# Fitting a helix to the strands and loops of a BLUF domain

A protein surface that mixes oily side chains with exposed backbone poses an awkward chemical problem. A binder has to cover the nonpolar parts while making up for the water it strips from nearby polar groups. This site on a BLUF domain-containing protein from Hyphomonas presented that mixture across strands, loops and a helix.

The target sequence: MFRLIYVSTAKFGLAETDLSNILEEATTANAQRGITGALLFNGLNFLQLLEGEQRDVRETYQRIVRDPRHTSVVTILQEDADERVFPDWSMQLKARPSTANPDFGDGTDFSDVTGRGMPEHLSRIFGNFDTLKG

The starting minibinder, 89 residues long: SIQEYYEGIAEELERQYEEAREAFDRLEGDRPELYGIQGLLNEAKLYLGFVQDLAAEIEEHPEAIERMEFAIEKLREVLEELRERLAAQ

A model of the two together, with the target as the first chain:
Amino acid sequence: MFRLIYVSTAKFGLAETDLSNILEEATTANAQRGITGALLFNGLNFLQLLEGEQRDVRETYQRIVRDPRHTSVVTILQEDADERVFPDWSMQLKARPSTANPDFGDGTDFSDVTGRGMPEHLSRIFGNFDTLKG
Amino acid sequence: SIQEYYEGIAEELERQYEEAREAFDRLEGDRPELYGIQGLLNEAKLYLGFVQDLAAEIEEHPEAIERMEFAIEKLREVLEELRERLAAQ
């Protein structure tokens, strides 16, 4: 099992329909490739965890890097793993309302993600992301 | 010690982050370029936290050295990009 986490900056002027399209595309494509994970958005940055076979995760990541709906894609972590953190999520989008987009998101903080059982180094990454301002 | 080594690197990178943050805070406007710089500042802050957390534990968890070196590399890349974009403003 391979896991990859990256952070990126959403394009200026990202619309809510862009996020809906991102989630729909990711859910469909990830399900077909056996990829699970979570996508977090704080109003400015994306943080995404991808889990699956290494070849499939790397190929999916290359498509993500080229996606024009964000920029400055930076890998945070790549590792082999024994178990998935999100075995039941083809992809879940967790969006936090921001000052610029107060109505955006499902109204949940990232606690659904950070509250799952996971290795400490992963929970630190998500916790650190949760401190960033959109 | 190895902990002092990595803590020294983290302090240097924190200084670079703070310099970038201060330079950004002096800019004005609501332009796509400034939006992108704010996004990179968030990315750098995320990496800086990761480096600082690992450095504090590195002697007890030497297996984390590979993750530490990777995080340092990525943080340096983001800080360099910040420096370039800020210089263009």

All structures and outcomes here were computed predictions, and none was checked by experiment.

The binder laid its second helix across the site, with its third helix alongside a target strand. Each step altered the parent sequence, meaning the best design up to that point, and was compared with it.

## Along the second helix

Changing the binder's glutamate 57 to asparagine left its predicted affinity for the target about the same. Glu57 had formed a salt bridge with target Arg124 while sitting near the like charge of target Glu120. Asn57 made no steady contact, so losing an attraction and a repulsion together may have evened out. Glutamate stayed.

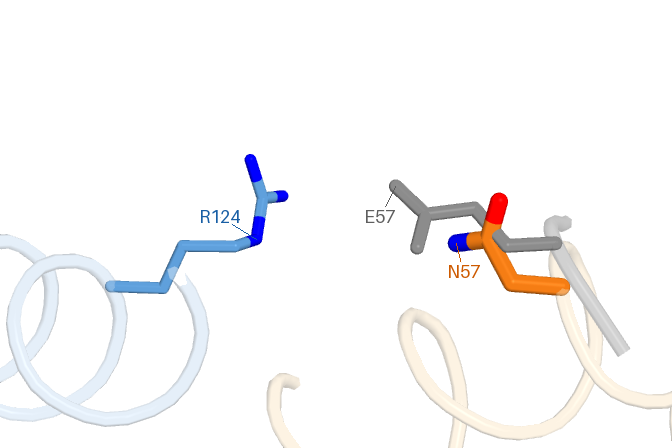
Glutamate 57 to asparagine beside target Arg124, with the old side chain in gray, the new one in orange and the target in blue. Each close-up shows one of several predicted models, with close polar atoms joined by dashes; some don't hold up in repeat predictions, and the text doesn't count them.

Applied to this binder, leucine 46 to proline was predicted to be highly detrimental. Leu46 had nestled against target Val7, Ile76, Asn128 and Phe129, whereas the variant could not be placed reliably. Proline lacks the backbone hydrogen that a helix relies on, so it probably distorted the helix as well as removing leucine's packing.

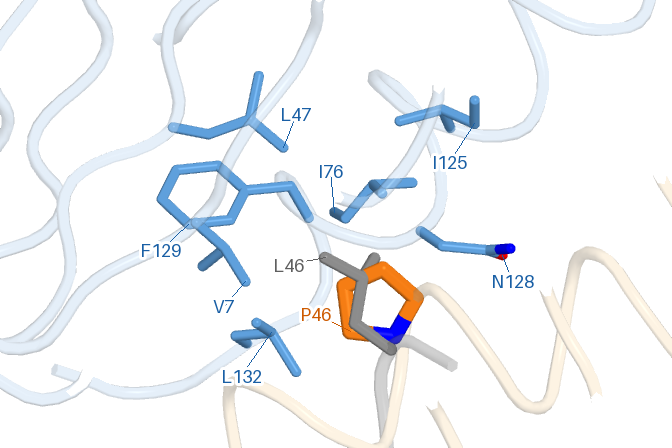
Leucine 46 to proline, with target residues including Val7, Ile76, Asn128 and Phe129.

For glycine 39 to phenylalanine, the prediction was much weaker binding than the parent sequence. The backbone of Gly39 had hydrogen bonded to target Asn45, and with phenylalanine no convincing complex emerged. Glycine allows a very close approach, and there was probably no room for a ring.

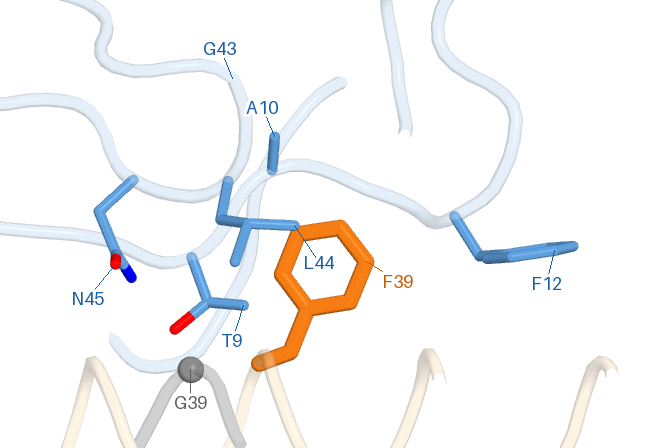
Glycine 39 to phenylalanine, near target Thr9, Phe12, Leu44 and Asn45.

Changing tyrosine 35 to alanine decreased the binder's predicted affinity. Tyr35 had rested against the target's loop residues Lys11, Phe12 and Leu44, and without it the binding arrangement was uncertain. A methyl group presumably could not span those loops as the ring had. The starting design remained the parent sequence.

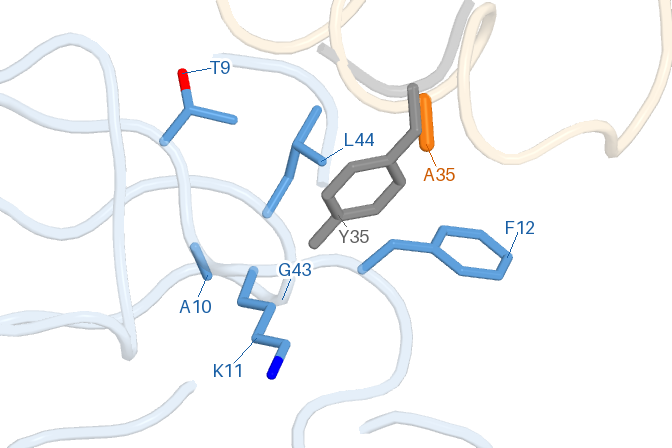
Tyrosine 35 to alanine, facing target Lys11, Phe12 and Leu44.

## The polar rim and outer surface

Together, glutamine 38 to arginine and arginine 67 to alanine were predicted to benefit binding. Arg38 kept glutamine's contact with target Leu44 and added a hydrogen bond to the backbone of target Gly134. On the third helix, Arg67 had only grazed target Leu77, and Ala67 had no lasting contact. The new bond was a plausible explanation, but neither change was tested alone. Both entered the parent sequence.

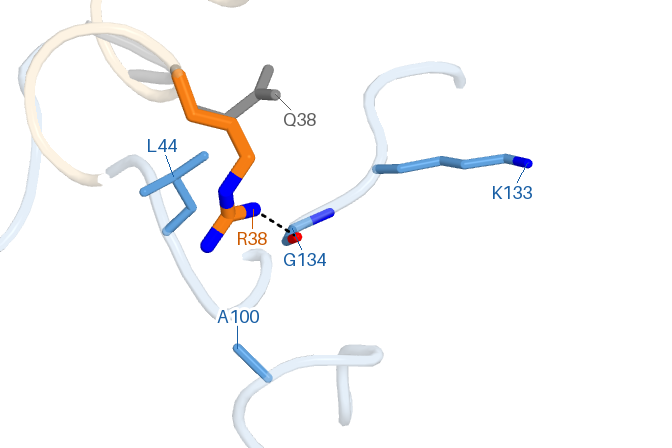
Glutamine 38 to arginine, with target Leu44, Lys133 and Gly134.

With aspartate 53 to serine, predicted binding weakened sharply. In the parent sequence, Asp53 lay against target Arg124 and hydrogen bonded to target Asn128, while the variant had no dependable placement. Serine is shorter and uncharged, so it probably offered neither the reach nor the attraction to arginine. Aspartate was retained.

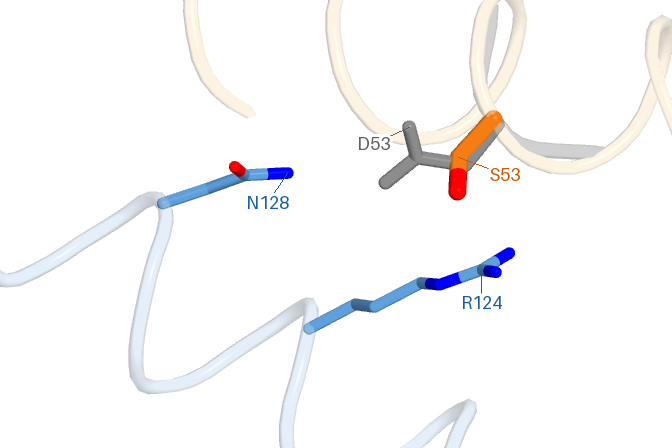
Aspartate 53 to serine, with the variant laid onto the earlier design's pose beside target Arg124 and Asn128.

Changing alanine 88 to arginine left the expected affinity essentially unchanged. Neither residue engaged the target steadily from this end of the third helix, and the change was not kept.

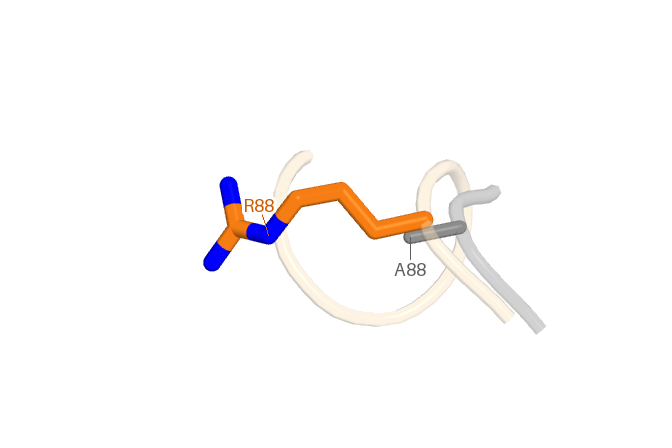
Alanine 88 to arginine, with no target residue close enough to draw.

## Across the strands and neighboring loops

Glutamate 43 to isoleucine was predicted to be beneficial for binding. Glu43, midway along the second helix, had touched target Val7, Ser8 and Ser72 and hydrogen bonded to the side chain and backbone of target Thr9. Ile43 simply packed against Val7 and Ser8. Burying a carboxylate is costly, and its hydrogen bonds may not have repaid that cost. Isoleucine was carried forward.

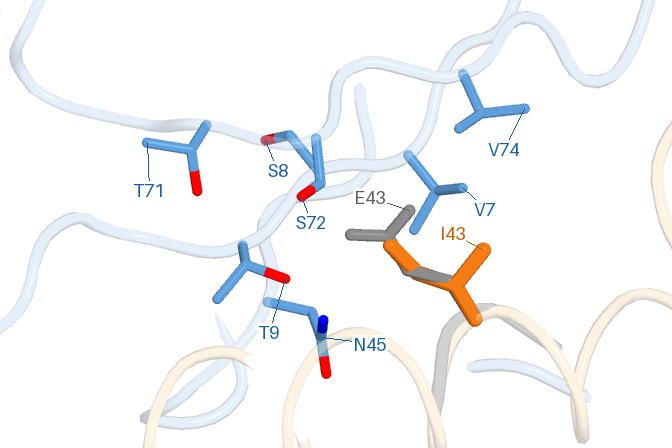
Glutamate 43 to isoleucine, over target Val7, Ser8, Thr9 and Ser72.

For isoleucine 43 to phenylalanine, computed binding was far weaker than in the parent sequence. The ring kept the contacts with target Val7 and Ser8 and reached Ser72 and Val74, but binder Gly39 lost its backbone hydrogen bond to target Asn45. The extra bulk may have propped the helix away from the surface, and Ile43 stayed.

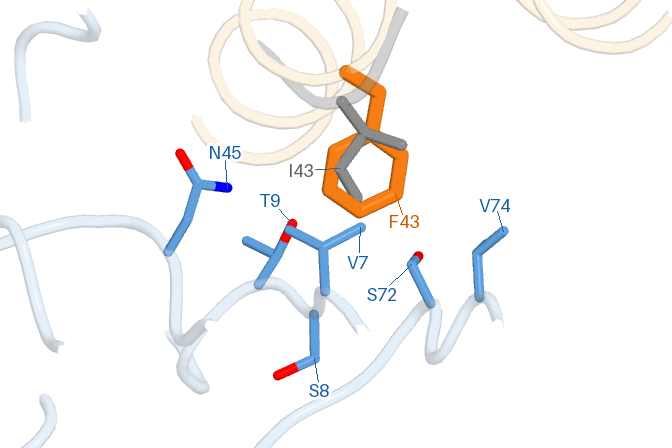
Isoleucine 43 to phenylalanine, among target Val7, Ser8, Asn45, Ser72 and Val74.

Changing tyrosine 35 to glutamate lowered the predicted affinity. By now Tyr35 covered target Thr9 through Phe12, along with Leu44, and hydrogen bonded to the backbone of Ala10. Glu35 retained only Phe12 and Leu44. As with alanine, the result suggested that these loops suited a broad aromatic side chain.

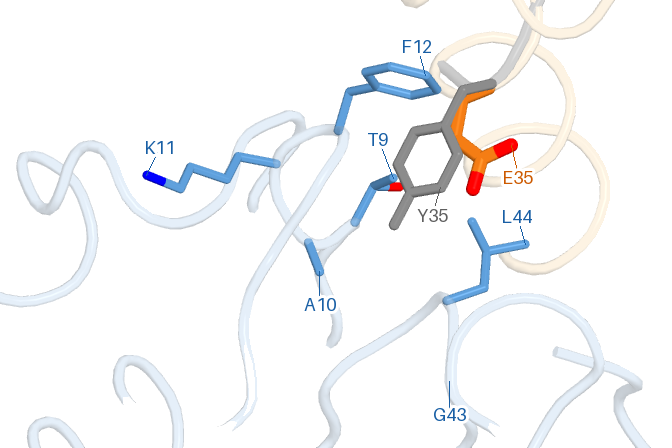
Tyrosine 35 to glutamate, beside target Thr9, Ala10, Lys11, Phe12 and Leu44.

Leucine 46 to tryptophan was predicted to be detrimental to binding. Leu46 had contacted target Val7, Asn128 and Phe129. Trp46 gave up Val7 and added target Ile76, Ile125 and Leu132, with a hydrogen bond to the Ile125 backbone. Elsewhere, binder Asn42 gained contact with target Leu44, but binder Tyr35 lost its hold on target Ala10, and binder Asp53 its bond to target Asn128. Accommodating the large ring apparently disturbed its neighbors.

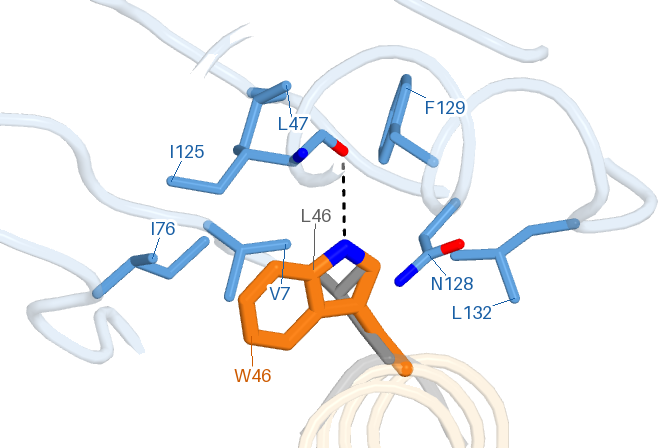
Leucine 46 to tryptophan, surrounded by target Val7, Ile76, Ile125, Asn128, Phe129 and Leu132.

With leucine 46 to serine, modelled binding fell far below that of the parent sequence. Ser46 only brushed target Ile76, Asn128 and Leu132. New contacts from binder Leu40, Ile43 and Phe70 to target Ser72, Val74 and Thr75, respectively, did not compensate. A small polar group probably left this largely oily patch unfilled. The parent sequence kept both Tyr35 and Leu46.

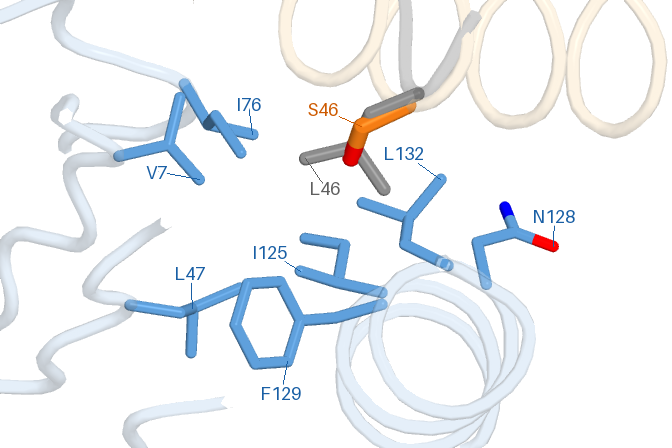
Leucine 46 to serine, with target Val7, Ile76, Asn128, Phe129 and Leu132.

## The margins of the interface

Changing leucine 54 to isoleucine made little difference to predicted affinity. Although this position lay on the second helix, neither side chain had a steady target partner, and leucine stayed.

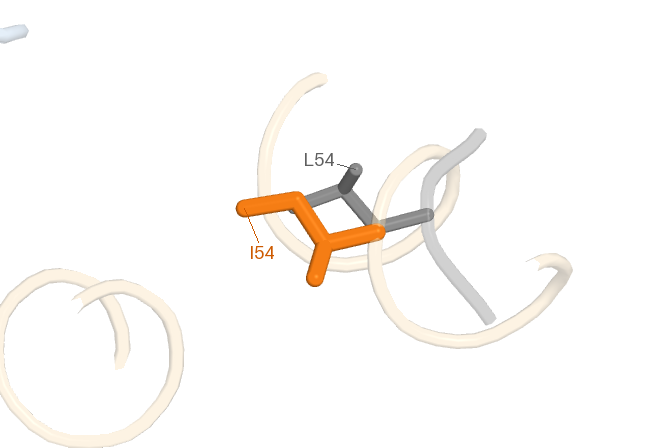
Leucine 54 to isoleucine, with no target residue within drawing range.

Arginine 31 to glycine, in the loop before the second helix, was predicted to help binding. Both residues only skimmed target Phe12, while distant binder Phe70 gained contact with target Thr75. The local contacts did not explain the result, though a more flexible loop might have let the helices settle differently. Gly31 joined the parent sequence.

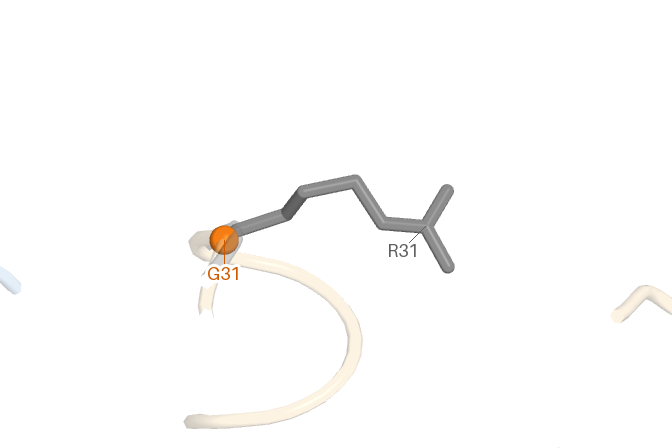
Arginine 31 to glycine, with no target residue near enough to be shown.

## The middle of the second helix

For the binder's asparagine 42 to phenylalanine, the prediction was greatly weakened binding. Asparagine had hydrogen bonded to target Asn45 and the backbone of Lys133 while touching Leu132. The ring contacted those residues, plus the target's own Asn42, Phe129 and Gly134, but could not supply the hydrogen bonds. Binder Tyr35 and Arg38 also lost their bonds to the backbones of target Lys11 and Gly134. Wider coverage seemed a poor exchange for polar pairing, and asparagine stayed.

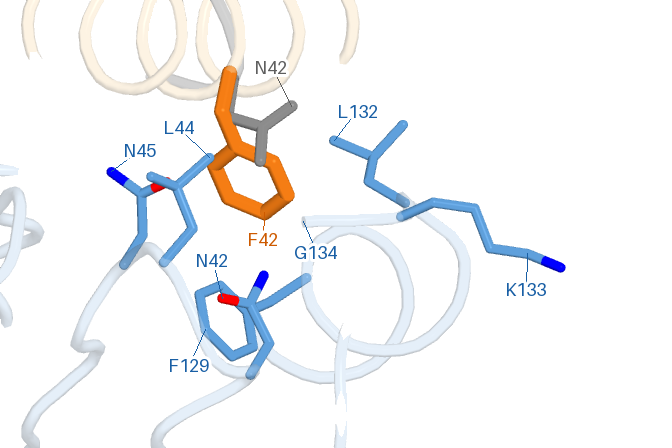
Binder asparagine 42 to phenylalanine, near target Asn45, Phe129, Leu132, Lys133 and Gly134.

Changing the binder's tyrosine 47 to leucine greatly increased its predicted affinity. Tyr47 had lain against target Val74 and Ile76 and hydrogen bonded to the backbones of Thr75 and Ile76. Leucine touched only Ile76, while binder Ile43 gained contact with target Val74. The smaller side chain may have seated the helix better against the strand, although the contacts alone did not explain so large a gain. The change was carried forward.

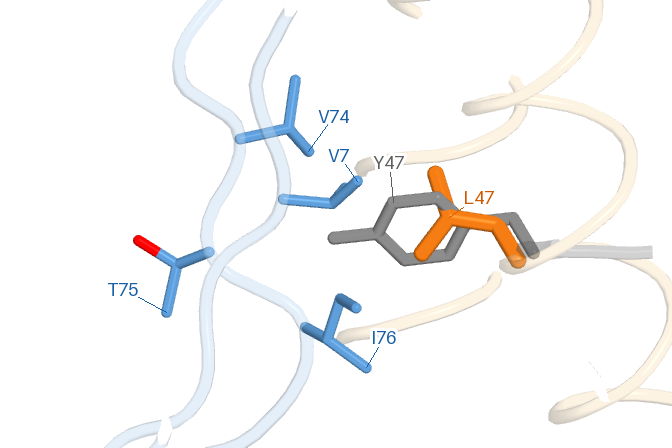
Binder tyrosine 47 to leucine, against target Val7, Val74, Thr75 and Ile76.

## The flanking loops and the third helix

Proline 32 to lysine was predicted to be roughly neutral for binding. At the start of the second helix, both residues leaned on target Phe12, perhaps because lysine's hydrocarbon stem could stand in for the proline ring. Proline was retained.

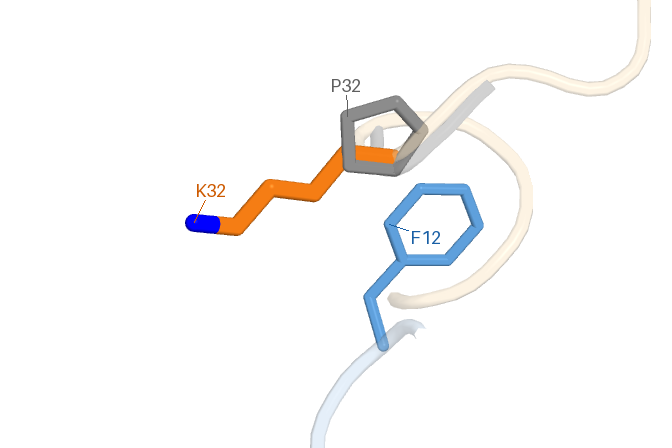
Proline 32 to lysine, next to target Phe12.

With arginine 38 to histidine, expected binding was about level with the parent sequence. His38 preserved the contact with target Leu44 and hydrogen bonded to the target backbone at Lys133 instead of Gly134. One bond apparently substituted for the other, and Arg38 stayed.

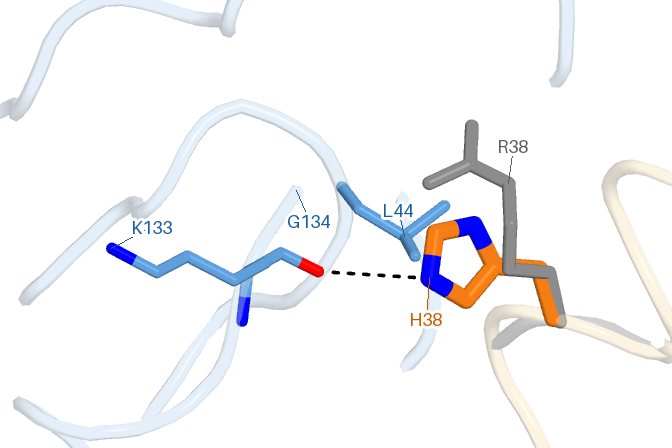
Arginine 38 to histidine, beside target Leu44, Lys133 and Gly134.

Introducing aspartate 25 to glutamate together with lysine 74 to glutamine left the predicted affinity about the same. Position 25, on the first helix, had no steady target contact either way. On the third helix, binder Lys74 had rested on target Val74, whereas Gln74 hydrogen bonded to the backbone of target Thr75. This may have been an even trade, and neither change was kept.

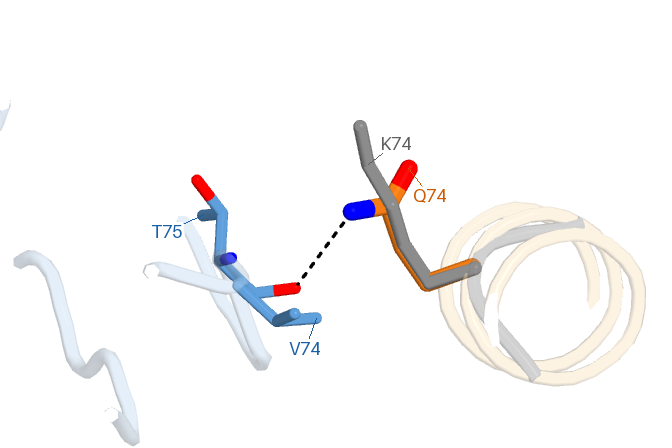
Binder lysine 74 to glutamine, alongside target Val74 and Thr75.

## The whole interface

The best design in the series came from the tyrosine 47 to leucine step. It also carried glutamine 38 to arginine, arginine 67 to alanine, glutamate 43 to isoleucine and arginine 31 to glycine. It was predicted to bind far better than the start, with a confidently modelled interface.

Its sequence: SIQEYYEGIAEELERQYEEAREAFDRLEGDGPELYGIRGLLNIAKLLLGFVQDLAAEIEEHPEAIEAMEFAIEKLREVLEELRERLAAQ

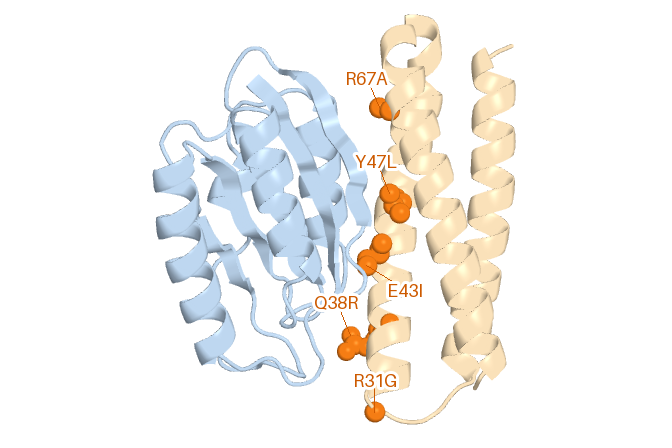
The whole final complex, with the target in pale blue, the binder in pale orange and side chains that differ from the start as orange spheres.

The predictions favored a closely seated helix with medium-sized aliphatic side chains at its center. Binder Ile43, Leu46 and Leu47 together covered the patch around target Val7, Val74, Ile76 and Phe129, with the untested binder Phe50 beside them. Gly39 appeared to provide the clearance for a close approach to target Asn45.

Around that center, they favored an aromatic Tyr35 on the binder to span the target's loops, a hydrogen bonding Asn42 for target Asn45 and Lys133, and an acidic Asp53 beside target Arg124 and Asn128. Arginine or histidine served about equally at binder position 38, and glycine was preferred to arginine at 31.

The choices to avoid in the binder were large rings at 39, 42, 43 and 46, proline or serine at 46, and replacements that removed the ring at 35 or the carboxylate at 53. Glutamate at 43 and tyrosine at 47 were also disfavored despite their hydrogen bonds. On this target, the predictions favored a compact nonpolar core with polar partners around its edge.